Student: The target is acylphosphatase: MKTVHIIVEGRVQGVFFRDYTQREAERLNLKGWVRNRPEGSVELVASGTVHQLDSLVEWLQTGSPRSVVTALQVEEILPTEKLPRFEIRYKA

The starting minibinder is: SEKEEKALKKLLWKALKEALKEEKKSGGKKFSDKELMEKIKKNAKKVLKKADPENRPYKARAYRLFVKMVKKMFQ

Here is the predicted structure of the unmutated complex.
């Protein structure tokens, strides 16, 4: 089990990105959270197997239908909390 | 309830998918956020109208919850 912190850059707010990320993370049985950042990026933390996380990162290259993903910054981190599901956070 | 929220989320995804499909049919002309939101609400309203003609308080409450979900999606 591995935990990653990801910053998604591009046209990624106001395009349902968090909702599609939650749906994809649930499909992959990943736990964690996703939120909008004030500077316009999307931030997420996801925990799962290497295979599940690689699949999420692959999907994030494209993102939601209306999004334009220009960069991903992926960093492995130590687990900081255990969540029973993958949630959307609405306040930074 | 959890079952109600799961059903509304499924409705939301169906309504969004249909709205985006209608957008593609318009020859590449994108709907505004307002237009897309109204289309999602309209598509969902049709489904809710068919589902329970005899339970108006439930239908109204379900629609109010659905509208909240849609608004959050556009944040």
């Amino acid at each position: 089990m591995k935990t990653v912190h990801i910053i998604v850059e591009g046209r990624v707010q106001g395009v349902f990105f968090r909702d599609y990320t939650q749906r994809e993370a649930e499909r992959l049985n990943l736990k964690g959270w996703v939120r909008n950042r004030p500077e316009g990026s999307v931030e997420l933390v996801a925990s799962g197997t290497v295979h599940q996380l690689d699949s999420l990162v692959e999907w994030l290259q494209t993102g939601s239908p209306r999004s334009v993903v220009t960069a991903l910054q992926v960093e492995e981190i130590l687990p900081t909390e255990k969540l029973p599901r993958f949630e959307i956070r609405y306040k930074a | 309830s959890e079952k109600e929220e799961k059903a509304l989320k499924k409705l939301l995804w169906k309504a969004l998918k249909e709205a985006l499909k209608e957008e593609k049919k318009s020859g590449g002309k994108k709907f505004s956020d307002k237009e897309l939101m109204e289309k999602i609400k309209k598509n969902a309203k049709k489904v809710l109208k068919k589902a329970d003609p005899e339970n108006r308080p439930y239908k109204a409450r379900a629609y109010r919850l659905f509208v909240k979900m849609v608004k959050k999606m556009f944040q």

All effects on binding are estimated from computed structures, with no experimental test behind them.

Is predicted binding gained or reduced with the binder mutations Leu16Tyr, Glu23Ser and Phe31Leu?

Tutor: Reduced. Originally, Leu16 rests against target Phe16 and Tyr20, while target Arg66 forms a salt bridge with Glu23 and a hydrogen bond with Phe31's backbone. Serine cannot keep that bridge, but the variant has no reliable placement, and no single mutation can be blamed. The starting design remains the template.

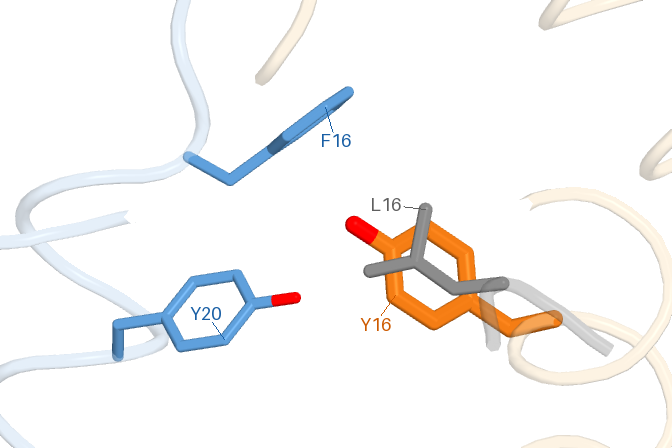
Leu16Tyr overlaid on the template's pose near target Phe16 and Tyr20, with the old side chain gray, the new one orange and target residues blue. In every panel, a dashed line is a polar contact in that particular model; only those that persist from model to model count as bonds in the text.

Student: Good or bad for predicted binding: Lys6Arg?

Tutor: Neither. Binder Lys6 has no consistent target partner, and arginine preserves its charge, though the variant's placement is uncertain. The template stays.

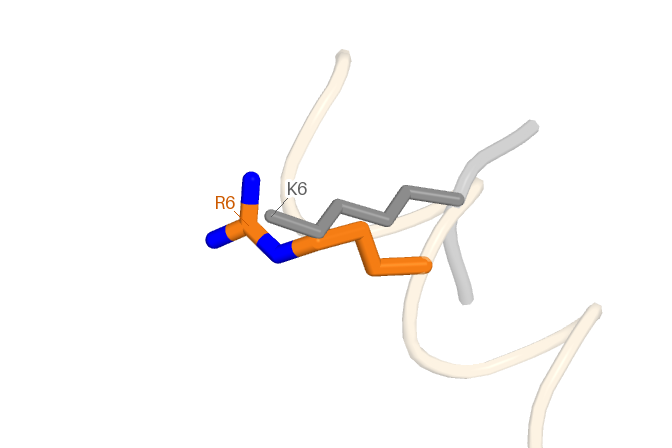
Lys6Arg, with no target residue near enough to show.

Student: Is Phe74His expected to weaken or strengthen the association?

Tutor: Neither, so it isn't kept. Both rings lie against target Phe16, suggesting that histidine can stand in. Elsewhere, binder Lys9 switches its salt bridge from target Glu26 to Asp19. Binder Leu20 and Asp33 gain contacts with target Pro65 and Arg11, respectively, while binder Leu36 leaves target Phe16.

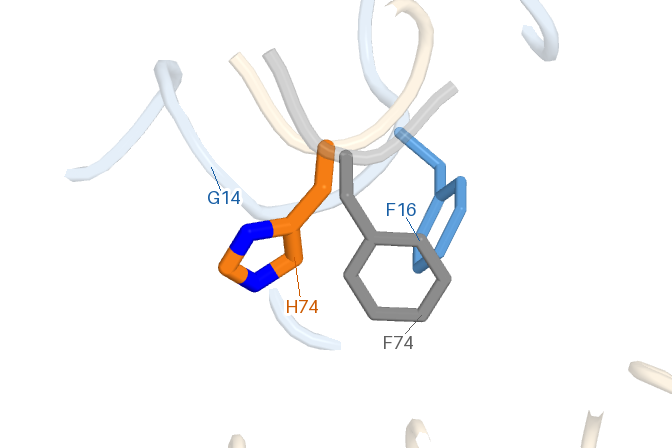
Phe74His with target Gly14 and Phe16.

Student: How does modelled binding shift, if at all, with Trp13Thr?

Tutor: Downward. Trp13, on the binder's first helix, covers target Asp19, Tyr20 and Arg23. Threonine is probably too short to span that patch, though its contacts are uncertain.

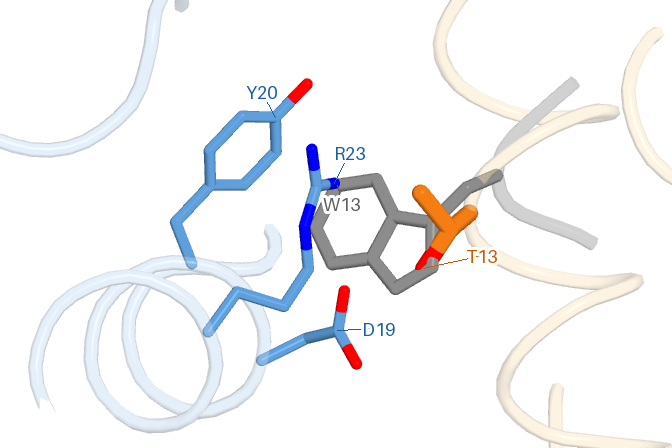
Trp13Thr with target Asp19, Tyr20 and Arg23.

Student: Would Phe74Ile be predicted to mature affinity?

Tutor: No, predicted affinity erodes, and no dependable pose emerges. Since histidine is tolerated here, target Phe16 may prefer a flat ring to a branched hydrophobic neighbour.

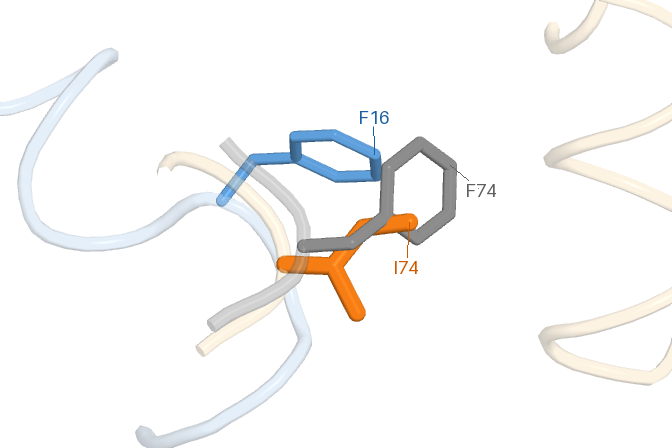
Phe74Ile beside target Phe16.

Student: Is Lys72Arg predicted to strengthen or weaken binding?

Tutor: Neither; it stays about the same. Both long, positive side chains lean on target Tyr90, apparently interchangeably. The template keeps lysine.

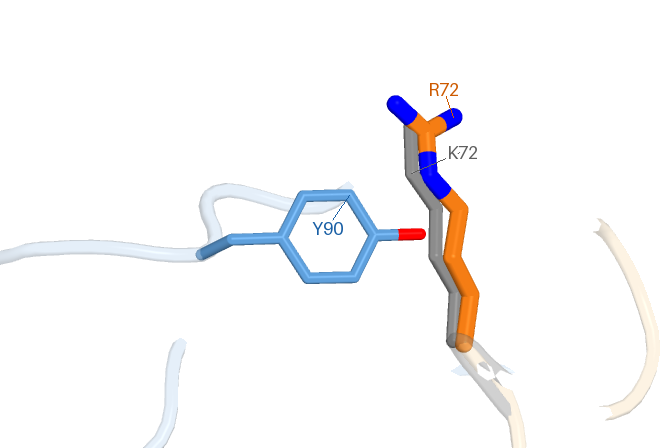
Lys72Arg beside target Tyr90.

Student: Is computed binding gained or reduced with Lys9His, Phe31Asp and Met73Lys?

Tutor: Reduced. In the template, Lys9 hydrogen-bonds to target Gln22 and pairs with target Glu26, Phe31's backbone holds target Arg66, and Met73 touches target Phe16 and Asp19. Placing a charge beside that phenylalanine could be costly, but the pose is unresolved and the mutations' effects cannot be separated.

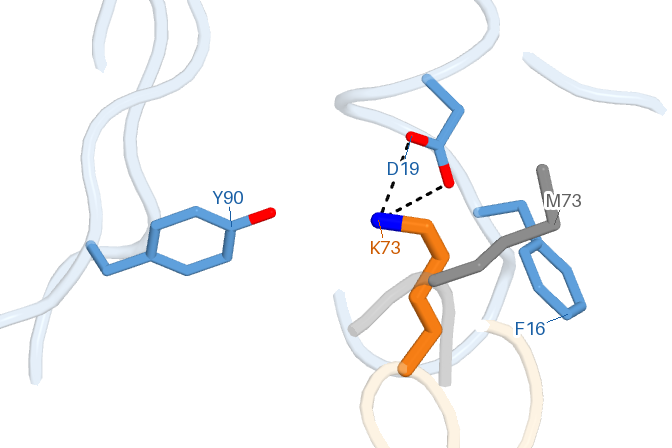
Met73Lys with target Phe16, Asp19 and Tyr90.

Student: Good or bad for modelled binding: Trp13Val?

Tutor: Bad, with no trustworthy pose. Valine is a nonpolar counterpart of threonine, so their short, branched shape is the likelier obstacle to replacing tryptophan against target Asp19, Tyr20 and Arg23.

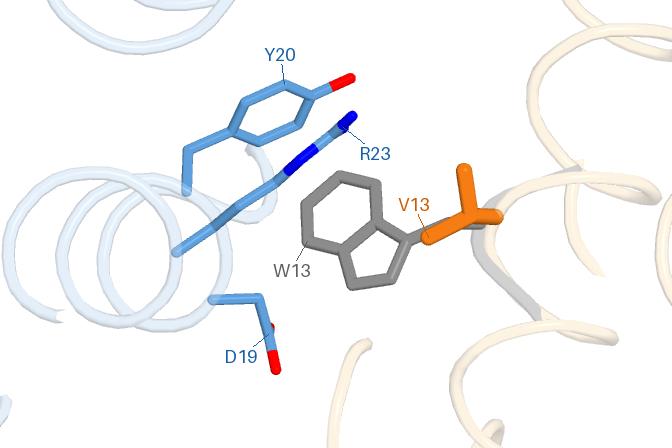
Trp13Val overlaid on the template's pose, with target Asp19, Tyr20 and Arg23.

Student: Do Leu20Tyr, Glu23Pro and Asp33Ser together weaken or strengthen the predicted association?

Tutor: They weaken it. In the template, Leu20 only grazes target Tyr20 and Arg66, Glu23 pairs with that arginine, and Asp33 has no steady partner. Proline removes a charge and may disrupt the first helix, but it isn't tested alone, and the variant cannot be placed reliably.

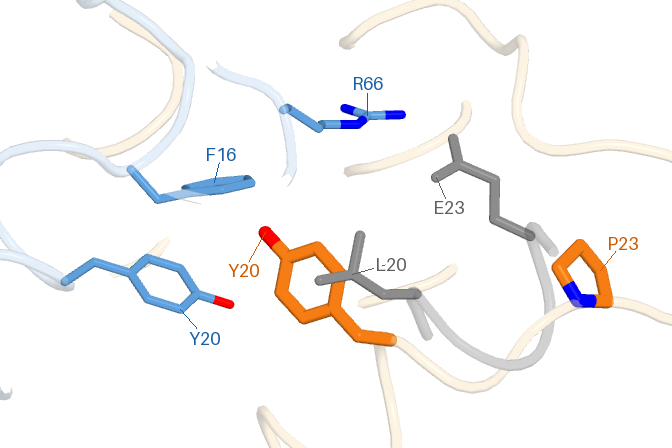
Leu20Tyr and Glu23Pro overlaid on the template's pose, with target Phe16, Tyr20 and Arg66.

Student: Can you tell me how predicted binding shifts with Phe66Met?

Tutor: Upward, and this becomes the template. Neither residue at this third-helix position steadily touches the target, so direct contacts don't explain the gain. Elsewhere, binder Lys9 trades target Glu26 for Asp19, and binder Lys17 approaches the similarly charged target Arg23.

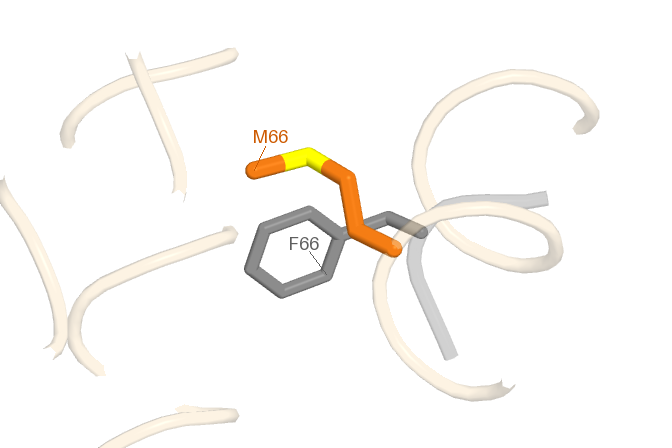
Phe66Met, with no target residue near enough to show.

Student: Would Trp13Met be expected to mature affinity?

Tutor: Yes, predicted affinity rises greatly, and the mutation is kept. Methionine retains packing against target Asp19 and Tyr20, though not Arg23. Binder Lys9 adds packing against target Asp19, and binder Lys17 no longer crowds target Arg23, while binder Leu36 and Lys72 lose contacts with target Arg66 and Arg18, respectively. A long, flexible side chain may let the helix settle better than bulky tryptophan does.

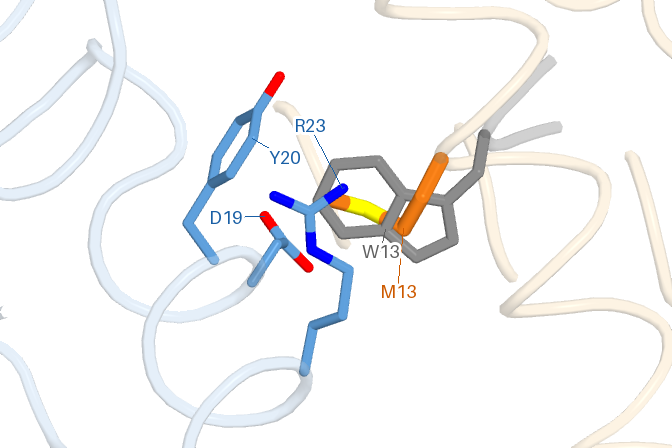
Trp13Met with target Asp19, Tyr20 and Arg23.

Student: Is Met13Ile predicted to strengthen or weaken binding?

Tutor: To weaken it sharply, leaving no convincing pose. Like threonine and valine, isoleucine branches next to the backbone. It probably cannot reach across target Asp19 and Tyr20 as methionine does.

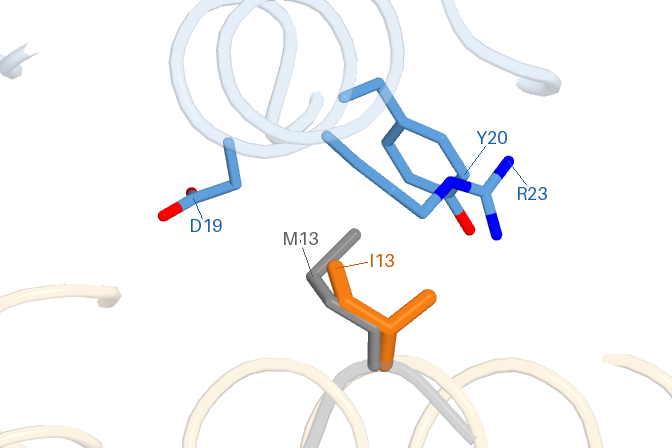
Met13Ile overlaid on the template's pose, with target Asp19, Tyr20 and Arg23.

Student: Is predicted binding gained or reduced with Lys9His, Met13Lys and Lys72Met?

Tutor: Greatly reduced. The template's Lys9 engages target Asp19 and Gln22, its Met13 meets target Asp19 and Tyr20, and its Lys72 touches target Tyr90. Histidine may forfeit a salt bridge, and the new lysine may repel target Arg23. With combined mutations and an unsettled pose, both are guesses.

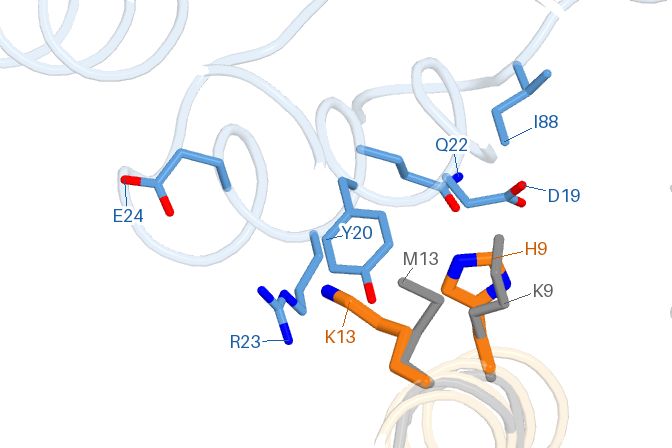
Met13Lys and Lys9His overlaid on the template's pose, with target Asp19, Tyr20, Gln22, Arg23, Glu24 and Ile88.

Student: Good or bad for computed binding: Leu36Lys?

Tutor: Very bad. Leu36, on the binder's second helix, nestles against target Phe16. The new contacts are uncertain, but burying a charge in that oily spot is probably expensive.

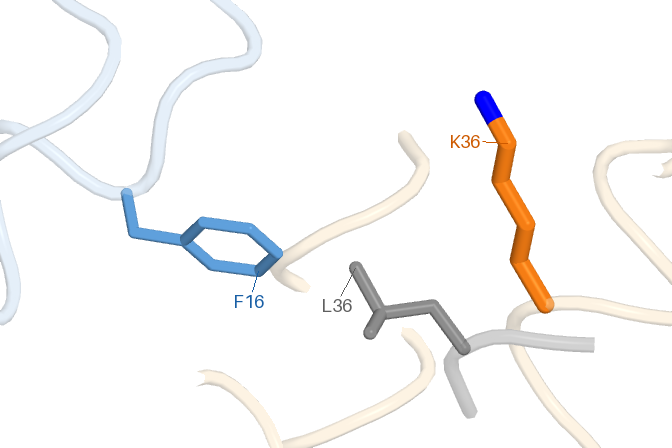
Leu36Lys overlaid on the template's pose, beside target Phe16.

Student: Does Lys17Asp weaken or strengthen the modelled association?

Tutor: It strengthens it, giving a new template. Lysine has no stable target contact, whereas aspartate forms a salt bridge with target Arg23 and both touches and hydrogen-bonds to target Tyr20. That complementarity plausibly explains the gain. Binder Phe31 also recovers its backbone bond to target Arg66, while binder Met73 slips off target Phe16.

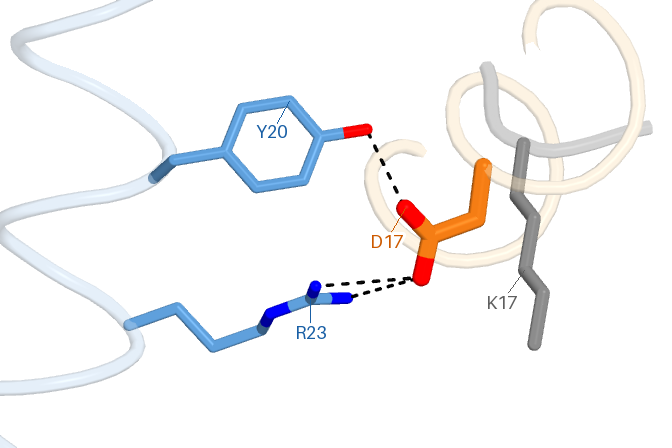
Lys17Asp with target Tyr20 and Arg23.

Student: How does expected binding shift, if at all, with Leu20His?

Tutor: It doesn't shift appreciably. Histidine keeps leucine's packing against target Tyr20, Pro65 and Arg66 and adds a hydrogen bond to that tyrosine. The bond may merely repay the cost of taking a polar ring out of water. Leucine stays.

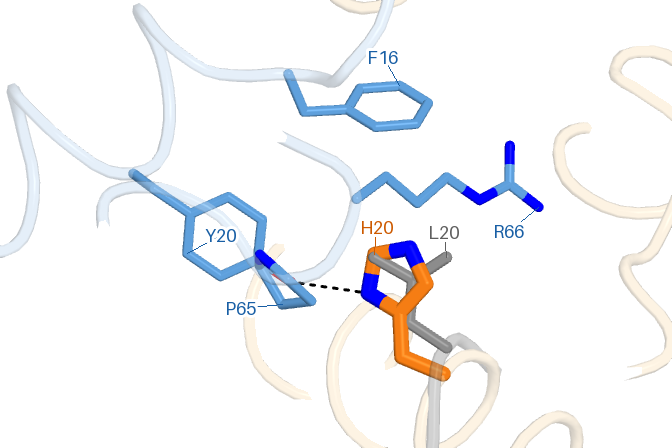
Leu20His with target Phe16, Tyr20, Pro65 and Arg66.

Student: Would Lys6Arg, Leu16Ile and Lys30Glu together count as affinity-maturing?

Tutor: Yes, predicted affinity improves, and all three enter the template. Binder Lys30 sits near the like-charged target Arg11; glutamate makes a salt bridge there and also touches target Arg66. Binder Ile16 keeps leucine's contacts with target Phe16 and Tyr20, while binder Arg6 comes near the positive target Arg85. Binder Met73 regains target Phe16, and binder Met13 loses a contact it had picked up with target Arg23. The charge reversal is an appealing explanation, but no trial isolates it.

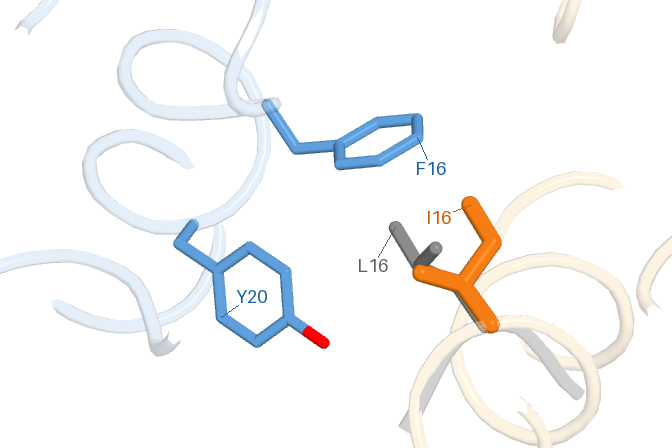
Leu16Ile with target Phe16 and Tyr20.

Student: On this template, is Leu20His predicted to strengthen or weaken binding?

Tutor: To weaken it. Histidine again hydrogen-bonds to target Tyr20 and keeps packing there and on Pro65, but now touches target Phe16 instead of Arg66. Binder Leu36 does the opposite, leaving target Phe16 for Arg66. Losing that hydrophobic contact may be why a previously neutral mutation now hurts.

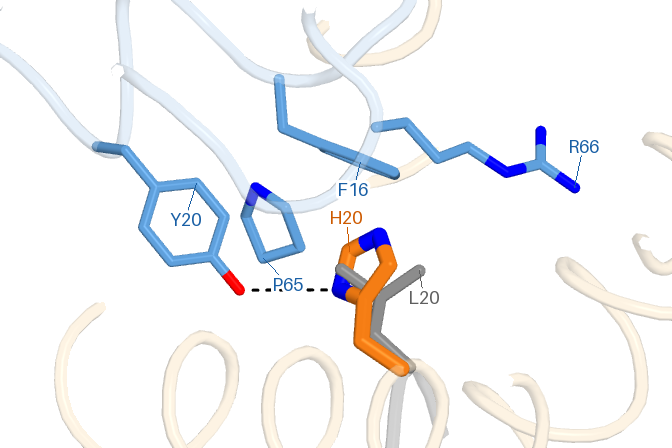
Leu20His among target Phe16, Tyr20, Pro65 and Arg66.

Student: Which design is best overall?

Tutor: The one carrying Lys6Arg, Trp13Met, Leu16Ile, Lys17Asp, Lys30Glu and Phe66Met. It is predicted to bind far better than the start, with a confidently modelled interface: SEKEERALKKLLMKAIDEALKEEKKSGGKEFSDKELMEKIKKNAKKVLKKADPENRPYKARAYRLMVKMVKKMFQ

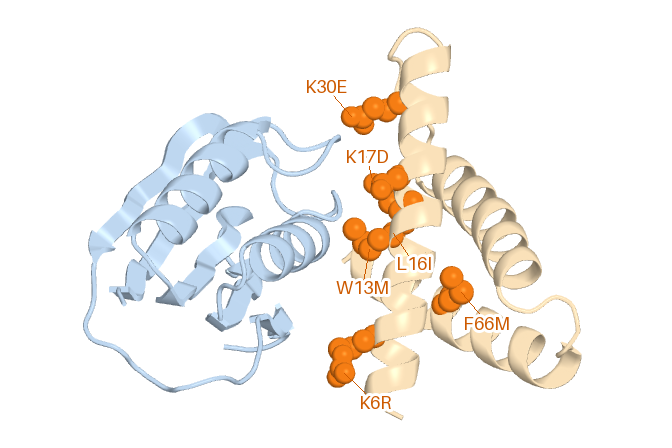
The final complex, with the target pale blue, the binder pale orange and the changed side chains as orange spheres.

Student: What does this target want from a binder?

Tutor: The predictions favor a hydrophobic centre around target Phe16 and Tyr20, supplied by binder Met13, Ile16, Leu20, Leu36, Ile40, Met73 and Phe74. Binder position 13 does best with long, flexible methionine, and position 74 seems to need a ring. Methionine is also favored at binder position 66, without steady target contact.

Around that centre, they favor complementary charges. Binder Asp17 pairs with target Arg23, binder Glu30 with target Arg11, binder Glu23 and Asp33 with target Arg66, binder Glu2 with target Arg85, and binder Lys9 with target Asp19. Lysine or arginine at binder position 72 suits target Tyr90.

In the binder, they argue against branching next to the backbone at 13 or 74, lysine at 36, and trading Leu20 for histidine just to add a hydrogen bond.